Designing a minibinder against a DUF4430 domain-containing protein

The target is a DUF4430 domain-containing protein from Absicoccus, possibly a single domain of it: MLNAKAESTAYKVITQDDIDVQTATVTNNGITIKLWKSGHVVNANIRQSGTVSKSGYNSGLATIPEGFRPIEQQLIYYTGIAGSSANGNGKWYIDTDGSVGDFSNTTGSIERNASATWITN

The starting design is a minibinder of 64 residues: DDVPLIPNTTVDLIRKNGQLRIEREEDGTVWVYFKDKDGNVLEVKLYKDLSEDQKKFVREFLKQ

Computed backbone of the complex, before any changes:
């Protein structure tokens, strides 16, 4: 009697450990990715400095640690900044396996930054 | 080695069960920075010099 009722009403109590913020900072050459995770929500700040040597897609910029990876590919758009002026547009893509790449429609030395929020497992 | 970092990468992680900093140099060398609960570095070792128990801890820490 009570066992069956307990199973039908059983639930996982959310504890402080379930909502404590976890963080990761990934740096690779000119890219820095700062991640804050609470529950299944990840907030990210991404900055990238340096020269875009060719326009188009680039892969292998960084890898997001397990536990911070999106459940679906994320596209994070940025405007490149050269000095005080806009120069080009692009995006970072973050895949479910944590792979980070970008697409840039321009070349040259540009600062790139954006913030994003995604769901993780 | 089985550390999923590309060369020239540093990852600082704060998870529920602790924190570590892990660094892969351009030549593939991996350093592990063991930290206390306040983030102070207690010990820095080459991953290859870790005991098997320590390597298991690092691997499981990275897979969260």
């Amino acid at each position: 009697m009570l066992n069956a009722k307990a199973e039908s009403t059983a639930y996982k109590v959310i504890t402080q450990d379930d909502i404590d913020v976890q963080t990761a900072t990934v740096t690779n050459n000119g890219i820095t990715i700062k991640l804050w995770k609470s529950g299944h929500v990840v907030n990210a700040n991404i900055r990238q400095s340096g020269t875009v040597s060719k326009s188009g897609y680039n892969s292998g910029l960084a890898t997001i640690p397990e536990g911070f990876r999106p459940i679906e590919q994320q596209l994070i758009y940025y405007t490149g900044i050269a000095g005080s002026s806009a120069n080009g547009n692009g995006k970072w893509y973050i895949d479910t396996d944590g792979s980070v790449g970008d697409f840039s429609n321009t070349t040259g030395s540009i600062e790139r930054n954006a913030s994003a929020t995604w769901i993780t497992n | 080695d089985d550390v999923p970092l590309i060369p020239n990468t540093t990852v600082d992680l704060i998870r529920k069960n602790g924190q570590l900093r892990i660094e892969r140099e351009e030549d593939g060398t991996v350093w592990v920075y063991f930290k206390d609960k306040d983030g102070n570095v207690l010990e820095v070792k080459l991953y290859k010099d870790l005991s098997e128990d320590q390597k298991k801890f690092v691997r499981e820490f990275l897979k969260q």

The site centres on a target strand running from Gln22 to Asn28. The binder lays its first strand alongside, with Thr10, Asp12 and Ile14 forming backbone hydrogen bonds to target Thr27, Thr25 and Thr23. Nearby lie target Asp17 and a second stretch, Gly60 to Phe68. All structures and binding outcomes here come from computation, not experiment. Each design is made from the best so far, called the current lead, and compared with it.

1. Replacing Leu62 with Ala makes predicted affinity fall sharply. Leu62, in the binder's helix, only grazes target Glu66, yet the variant has no reliable docked structure. So faint a contact cannot explain this; perhaps the leucine supports the binder's own fold.

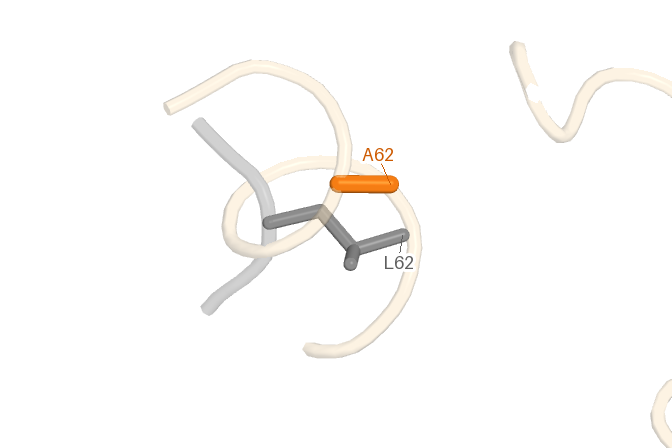
Leu62 to Ala is overlaid on the earlier pose, with the old side chain gray, the new one orange and no target residue (blue in these close-ups) near enough to draw. The close-ups each come from a single predicted structure, whose polar contacts are dashed; some don't hold up in repeat predictions, and the text doesn't count them.

2. Ile6 to Gln, together with Asp12 to Glu, is inferior by the score. Loop position 6 moves from target Asn28 to Thr63, and binder Pro7 loses its backbone hydrogen bond to Asn28. Position 12 now pairs with target Thr23 instead of Thr25, suggesting that the strand has slipped out of register. Neither replacement can be blamed individually.

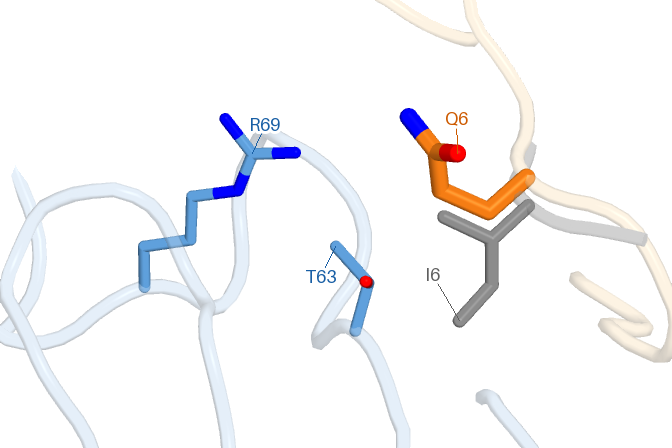
Ile6 to Gln is shown near target Thr63 and Arg69, with the old binder overlaid on the new pose.

3. With Lys63 to Tyr, predicted affinity falls. Both side chains rest against target Glu66 from the binder's helix, so the contacts do not explain the difference. A positive lysine may simply suit this acidic neighbour better than a neutral ring does.

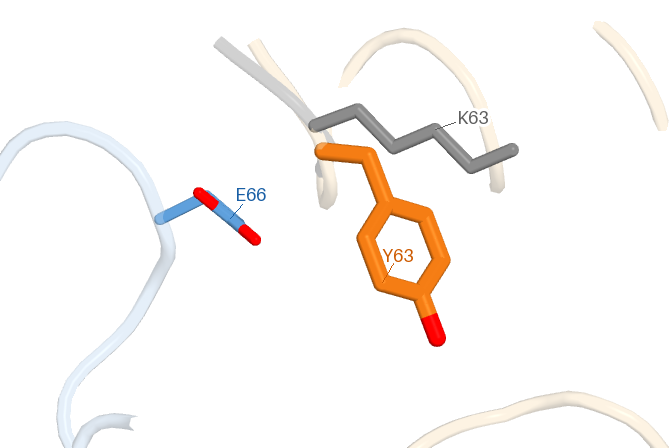
Lys63 to Tyr is shown beside target Glu66.

4. Leu13 to Gln and Gln64 to Arg give a design that is far inferior by the score. It cannot be placed on the target with confidence. Leu13 sits in the binder's strand against target Ala24 and Pro65, while the terminal Gln64 merely brushes Glu66 and Gly67. A polar amide on that nonpolar patch is a plausible cause, although the pair leaves this unproven.

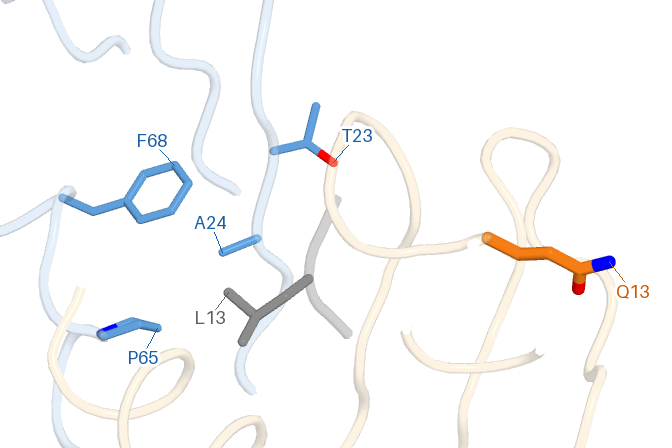
Leu13 to Gln is overlaid on the earlier pose, near target Thr23, Ala24, Pro65 and Phe68.

5. Changing Ile14 to Met brings a steep fall in predicted affinity. Ile14 pairs with target Thr23 through its backbone, which methionine could also do, yet no dependable pose emerges. Isoleucine branches at its beta carbon and favors strand geometry, so it may help hold this segment in shape. The starting design remains the current lead.

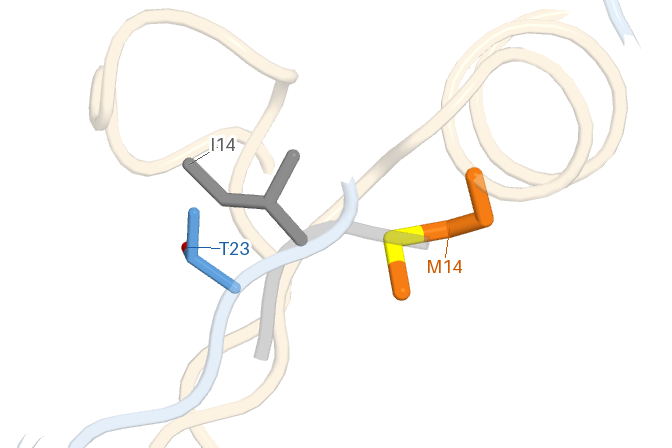
Ile14 to Met is overlaid on the earlier pose, beside target Thr23.

6. When Ile6 to Met is combined with Val11 to Tyr, predicted affinity rises. Where Ile6 lay against target Asn28, Met6 reaches Gly60, Leu61 and Ala62. Tyr11 keeps the valine's contact with target Val26, adds Pro65 and hydrogen bonds to the backbone of Thr63. Both longer side chains thus reach the target's second stretch, which probably helps secure the paired strands, though the credit cannot be divided here. Both replacements are carried into the new current lead.

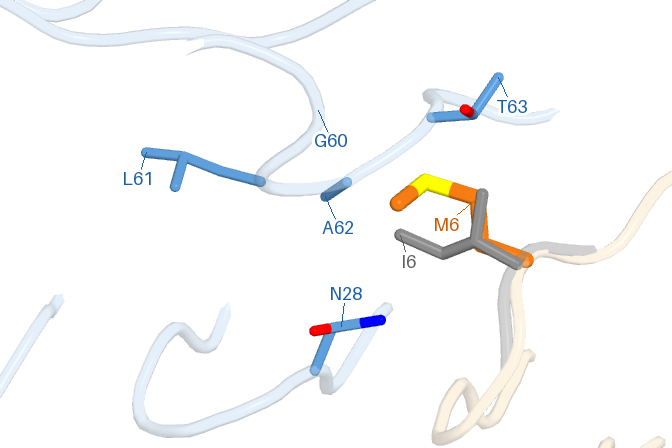
Ile6 to Met is shown with target Asn28, Gly60, Leu61, Ala62 and Thr63.

7. Leu13 to Met is superior by the score. Methionine preserves the packing against target Ala24 and Pro65 and extends it to Phe68. Its long, flexible side chain seems to reach an aromatic surface that leucine misses, while keeping the patch nonpolar. This design becomes the current lead, carrying Met6, Tyr11 and Met13.

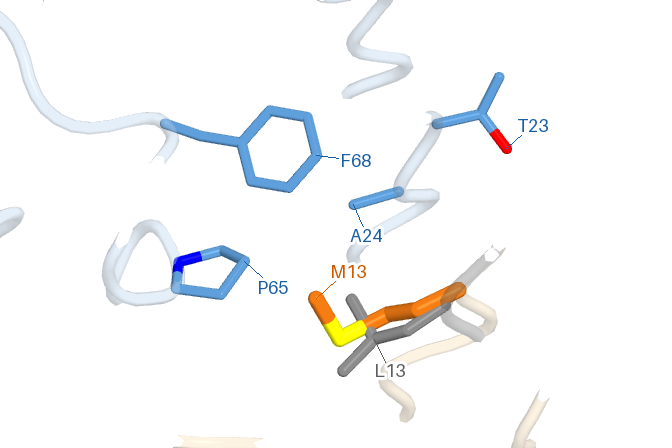
Leu13 to Met is shown among target Thr23, Ala24, Pro65 and Phe68.

8. Pairing Met6 to Phe with Thr10 to Val causes predicted affinity to fall sharply. In the current lead, Met6 lies against target Gly60 and Ala62, and Thr10 pairs with Thr27; the variant has no trustworthy pose. One replacement introduces a rigid ring and the other removes a hydroxyl, and this design cannot separate their effects.

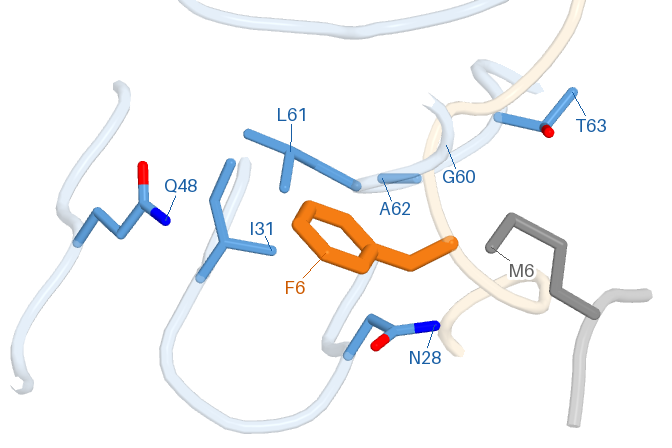
Met6 to Phe is overlaid on the earlier pose, near target Asn28, Ile31, Gln48 and Gly60 to Thr63.

9. Asn8 to Thr proves far inferior by the score. Asn8, at the start of the binder's strand, only skims target Thr27, Asn28 and Asn29 in the current lead, so its contacts hardly account for the loss of a reliable pose. Asparagine can adopt turn conformations that are awkward for threonine, which may matter here.

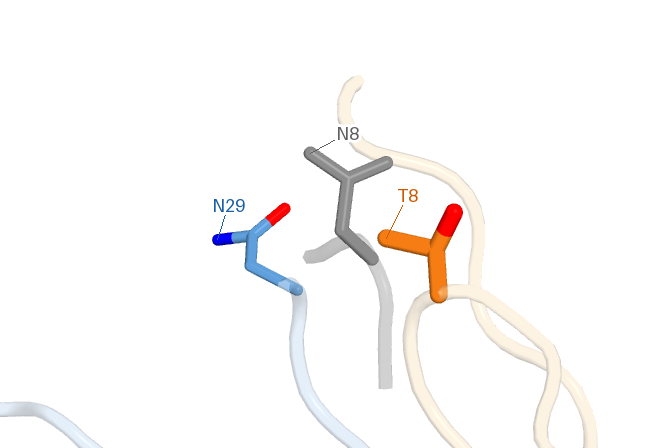
Asn8 to Thr is overlaid on the earlier pose, beside target Asn29.

10. With Thr10 to Ala and Asp12 to Glu, predicted affinity again falls steeply. The original residues pair with target Thr27 and Thr25, and the variant finds no convincing placement. Those bonds use the backbone, so the side chains presumably act indirectly; alanine, for example, favors strands less than threonine does. Either replacement, or both, could be responsible.

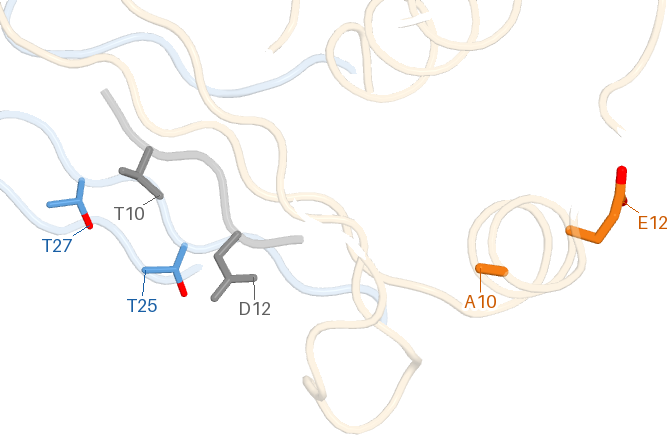
Thr10 to Ala and Asp12 to Glu are overlaid on the earlier pose, opposite target Thr25 and Thr27.

11. Returning Tyr11 to Val produces a large fall in predicted affinity. Valine lacks both the ring that spans target Val26 and Pro65 and the hydroxyl suited to bonding with the Thr63 backbone, and the pose becomes uncertain. This isolates Tyr11 as important to the current lead. The starting design did dock with valine here, so the dependence seems to involve the residues now around it.

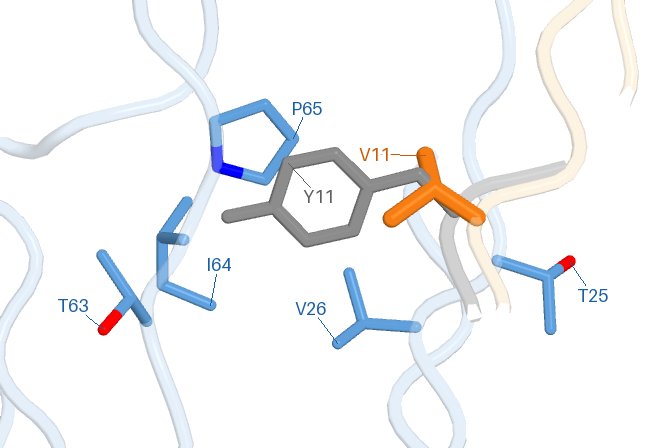
Tyr11 to Val is shown with target Thr25, Val26, Thr63, Ile64 and Pro65.

12. Leu62 to Val is far inferior by the score. Valine grazes target Glu66 just as leucine does, but elsewhere binder Met13 loses contact with target Phe68. Taken with design 1, this suggests that a full-sized leucine in the helix helps position the binding strand.

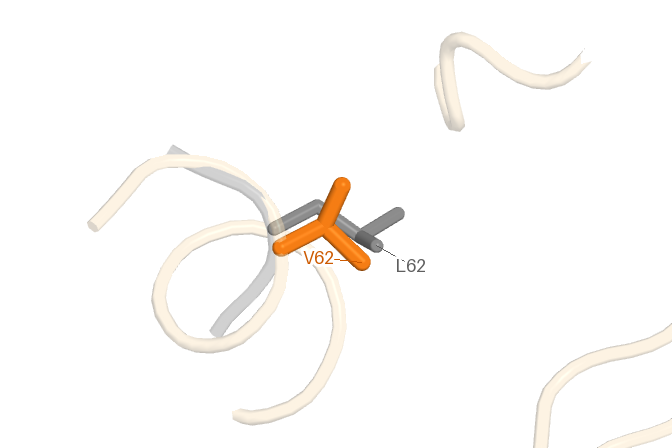
Leu62 to Val is shown, with no target residue near enough to draw.

13. For Met6 to Phe alone, predicted affinity falls. The ring still meets target Gly60 and Ala62, but binder Pro7 and Thr9 lose their hydrogen bonds to target Asn28. Accommodating its bulk may displace the loop. Because a pose survives, the larger loss in design 8 probably also involved Thr10 to Val.

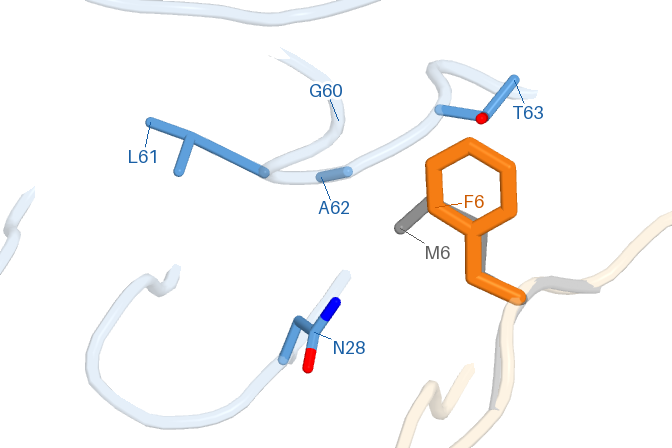
Met6 to Phe is shown with target Asn28, Gly60, Leu61, Ala62 and Thr63.

14. Met13 to Ile is inferior by the score. Like the original leucine, isoleucine touches target Ala24 and Pro65 but not Phe68. Binder Asn8 gains contact with target Asn29, while Pro7 loses its bond to Asn28. Nonpolar character alone appears to offer less than methionine's reach.

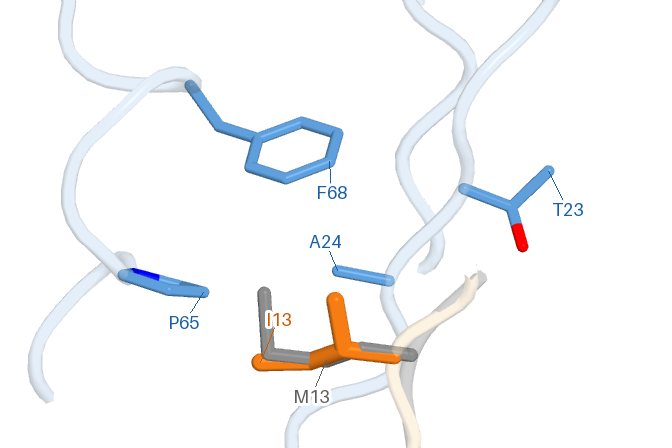
Met13 to Ile is shown among target Thr23, Ala24, Pro65 and Phe68.

15. Replacing Met13 with Gly makes predicted affinity fall a long way. With no side chain, the position scarcely meets target Thr23 and Ala24. Binder Tyr11 shifts from target Val26 to Ala24 and loses its bond to Thr63. New hydrogen bonds from binder Ile14 to target Thr23 and from Arg15 to Gln22 do not compensate. Emptying this patch apparently unsettles the neighbouring contacts too.

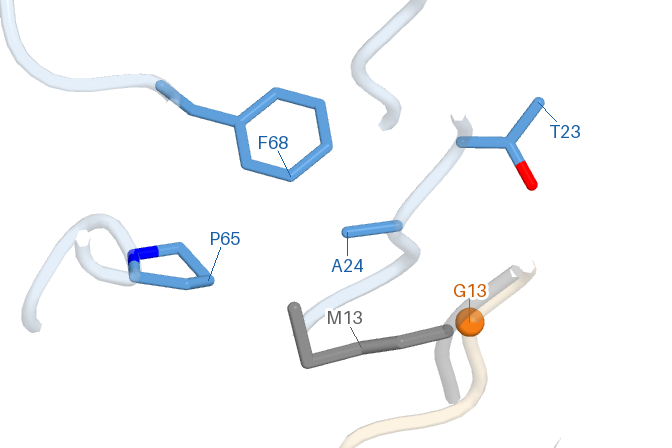
Met13 to Gly is shown with target Thr23, Ala24, Pro65 and Phe68.

16. Pro7 to Ile gives a design far inferior by the score. The backbone of Pro7 bonds to target Asn28, whereas the variant cannot be docked reliably. Proline's ring restricts the backbone and may hold the loop ready for that bond.

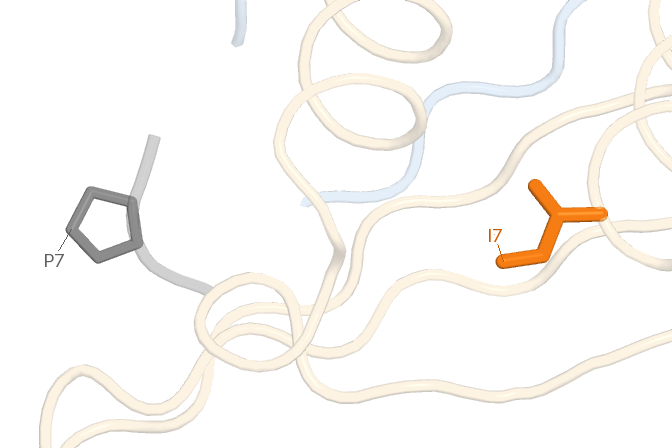
Pro7 to Ile is overlaid on the earlier pose, with no target residue near enough to draw.

17. On changing Lys16 to Pro, predicted affinity falls. Proline keeps this loop position's contact with target Gln22 but loses the hydrogen bond to the backbone of Asp17, as expected of a residue with no donor to offer. Binder Arg15 gains a bond to Gln22, apparently too little to make up the loss.

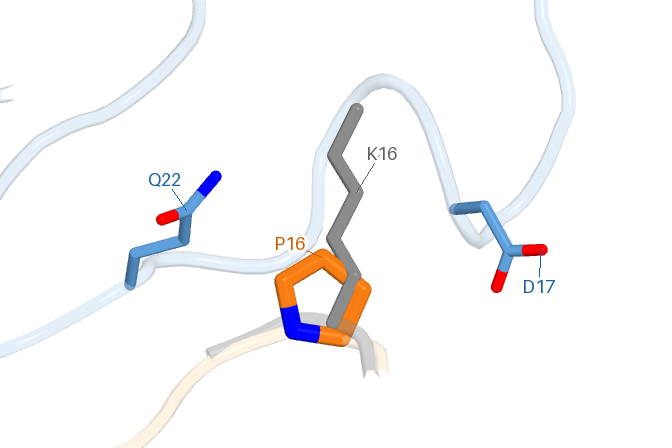
Lys16 to Pro is shown beside target Asp17 and Gln22.

The best overall is design 7, carrying Ile6 to Met, Val11 to Tyr and Leu13 to Met. Its interface is modelled with confidence, and its predicted affinity is far above that of the starting design.

Its sequence is: DDVPLMPNTTYDMIRKNGQLRIEREEDGTVWVYFKDKDGNVLEVKLYKDLSEDQKKFVREFLKQ

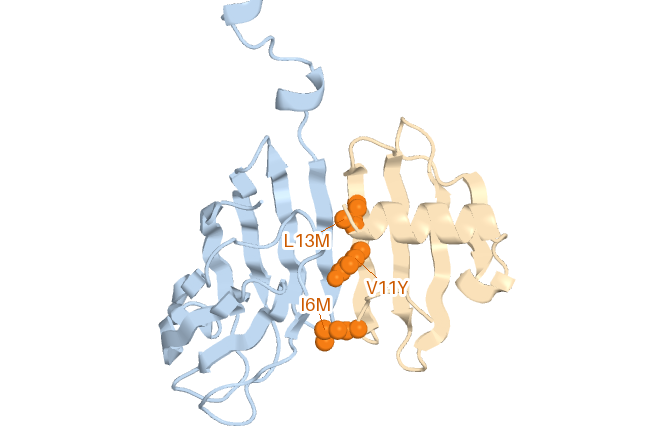
The final complex shows the target in pale blue, the binder in pale orange and the side chains that differ from the start as orange spheres.

For this target, the predictions favor a binder strand paired in register with target Thr23, Thr25 and Thr27, with long side chains reaching across to the second stretch. Binder position 11 wants tyrosine, to cover target Val26 and Pro65 and bond to the Thr63 backbone. Position 13 wants a long, flexible, nonpolar side chain, with methionine reaching target Ala24, Pro65 and Phe68. At position 6, methionine suits target Gly60 and Ala62 better than a rigid ring does.

Around these, the predictions favor keeping binder Pro7 and Thr9 bonded to target Asn28, Arg15 to the Glu66 backbone and Lys16 to the Asp17 backbone, with Lys63 retained as well. Binder Thr10 and Asp12 are safest left alone, though neither was replaced singly. Avoid shortening the side chains at positions 11 and 13, and avoid treating Asn8, Ile14 or Leu62 as free to vary: a side chain that does little at the interface may still maintain the shape the binder presents.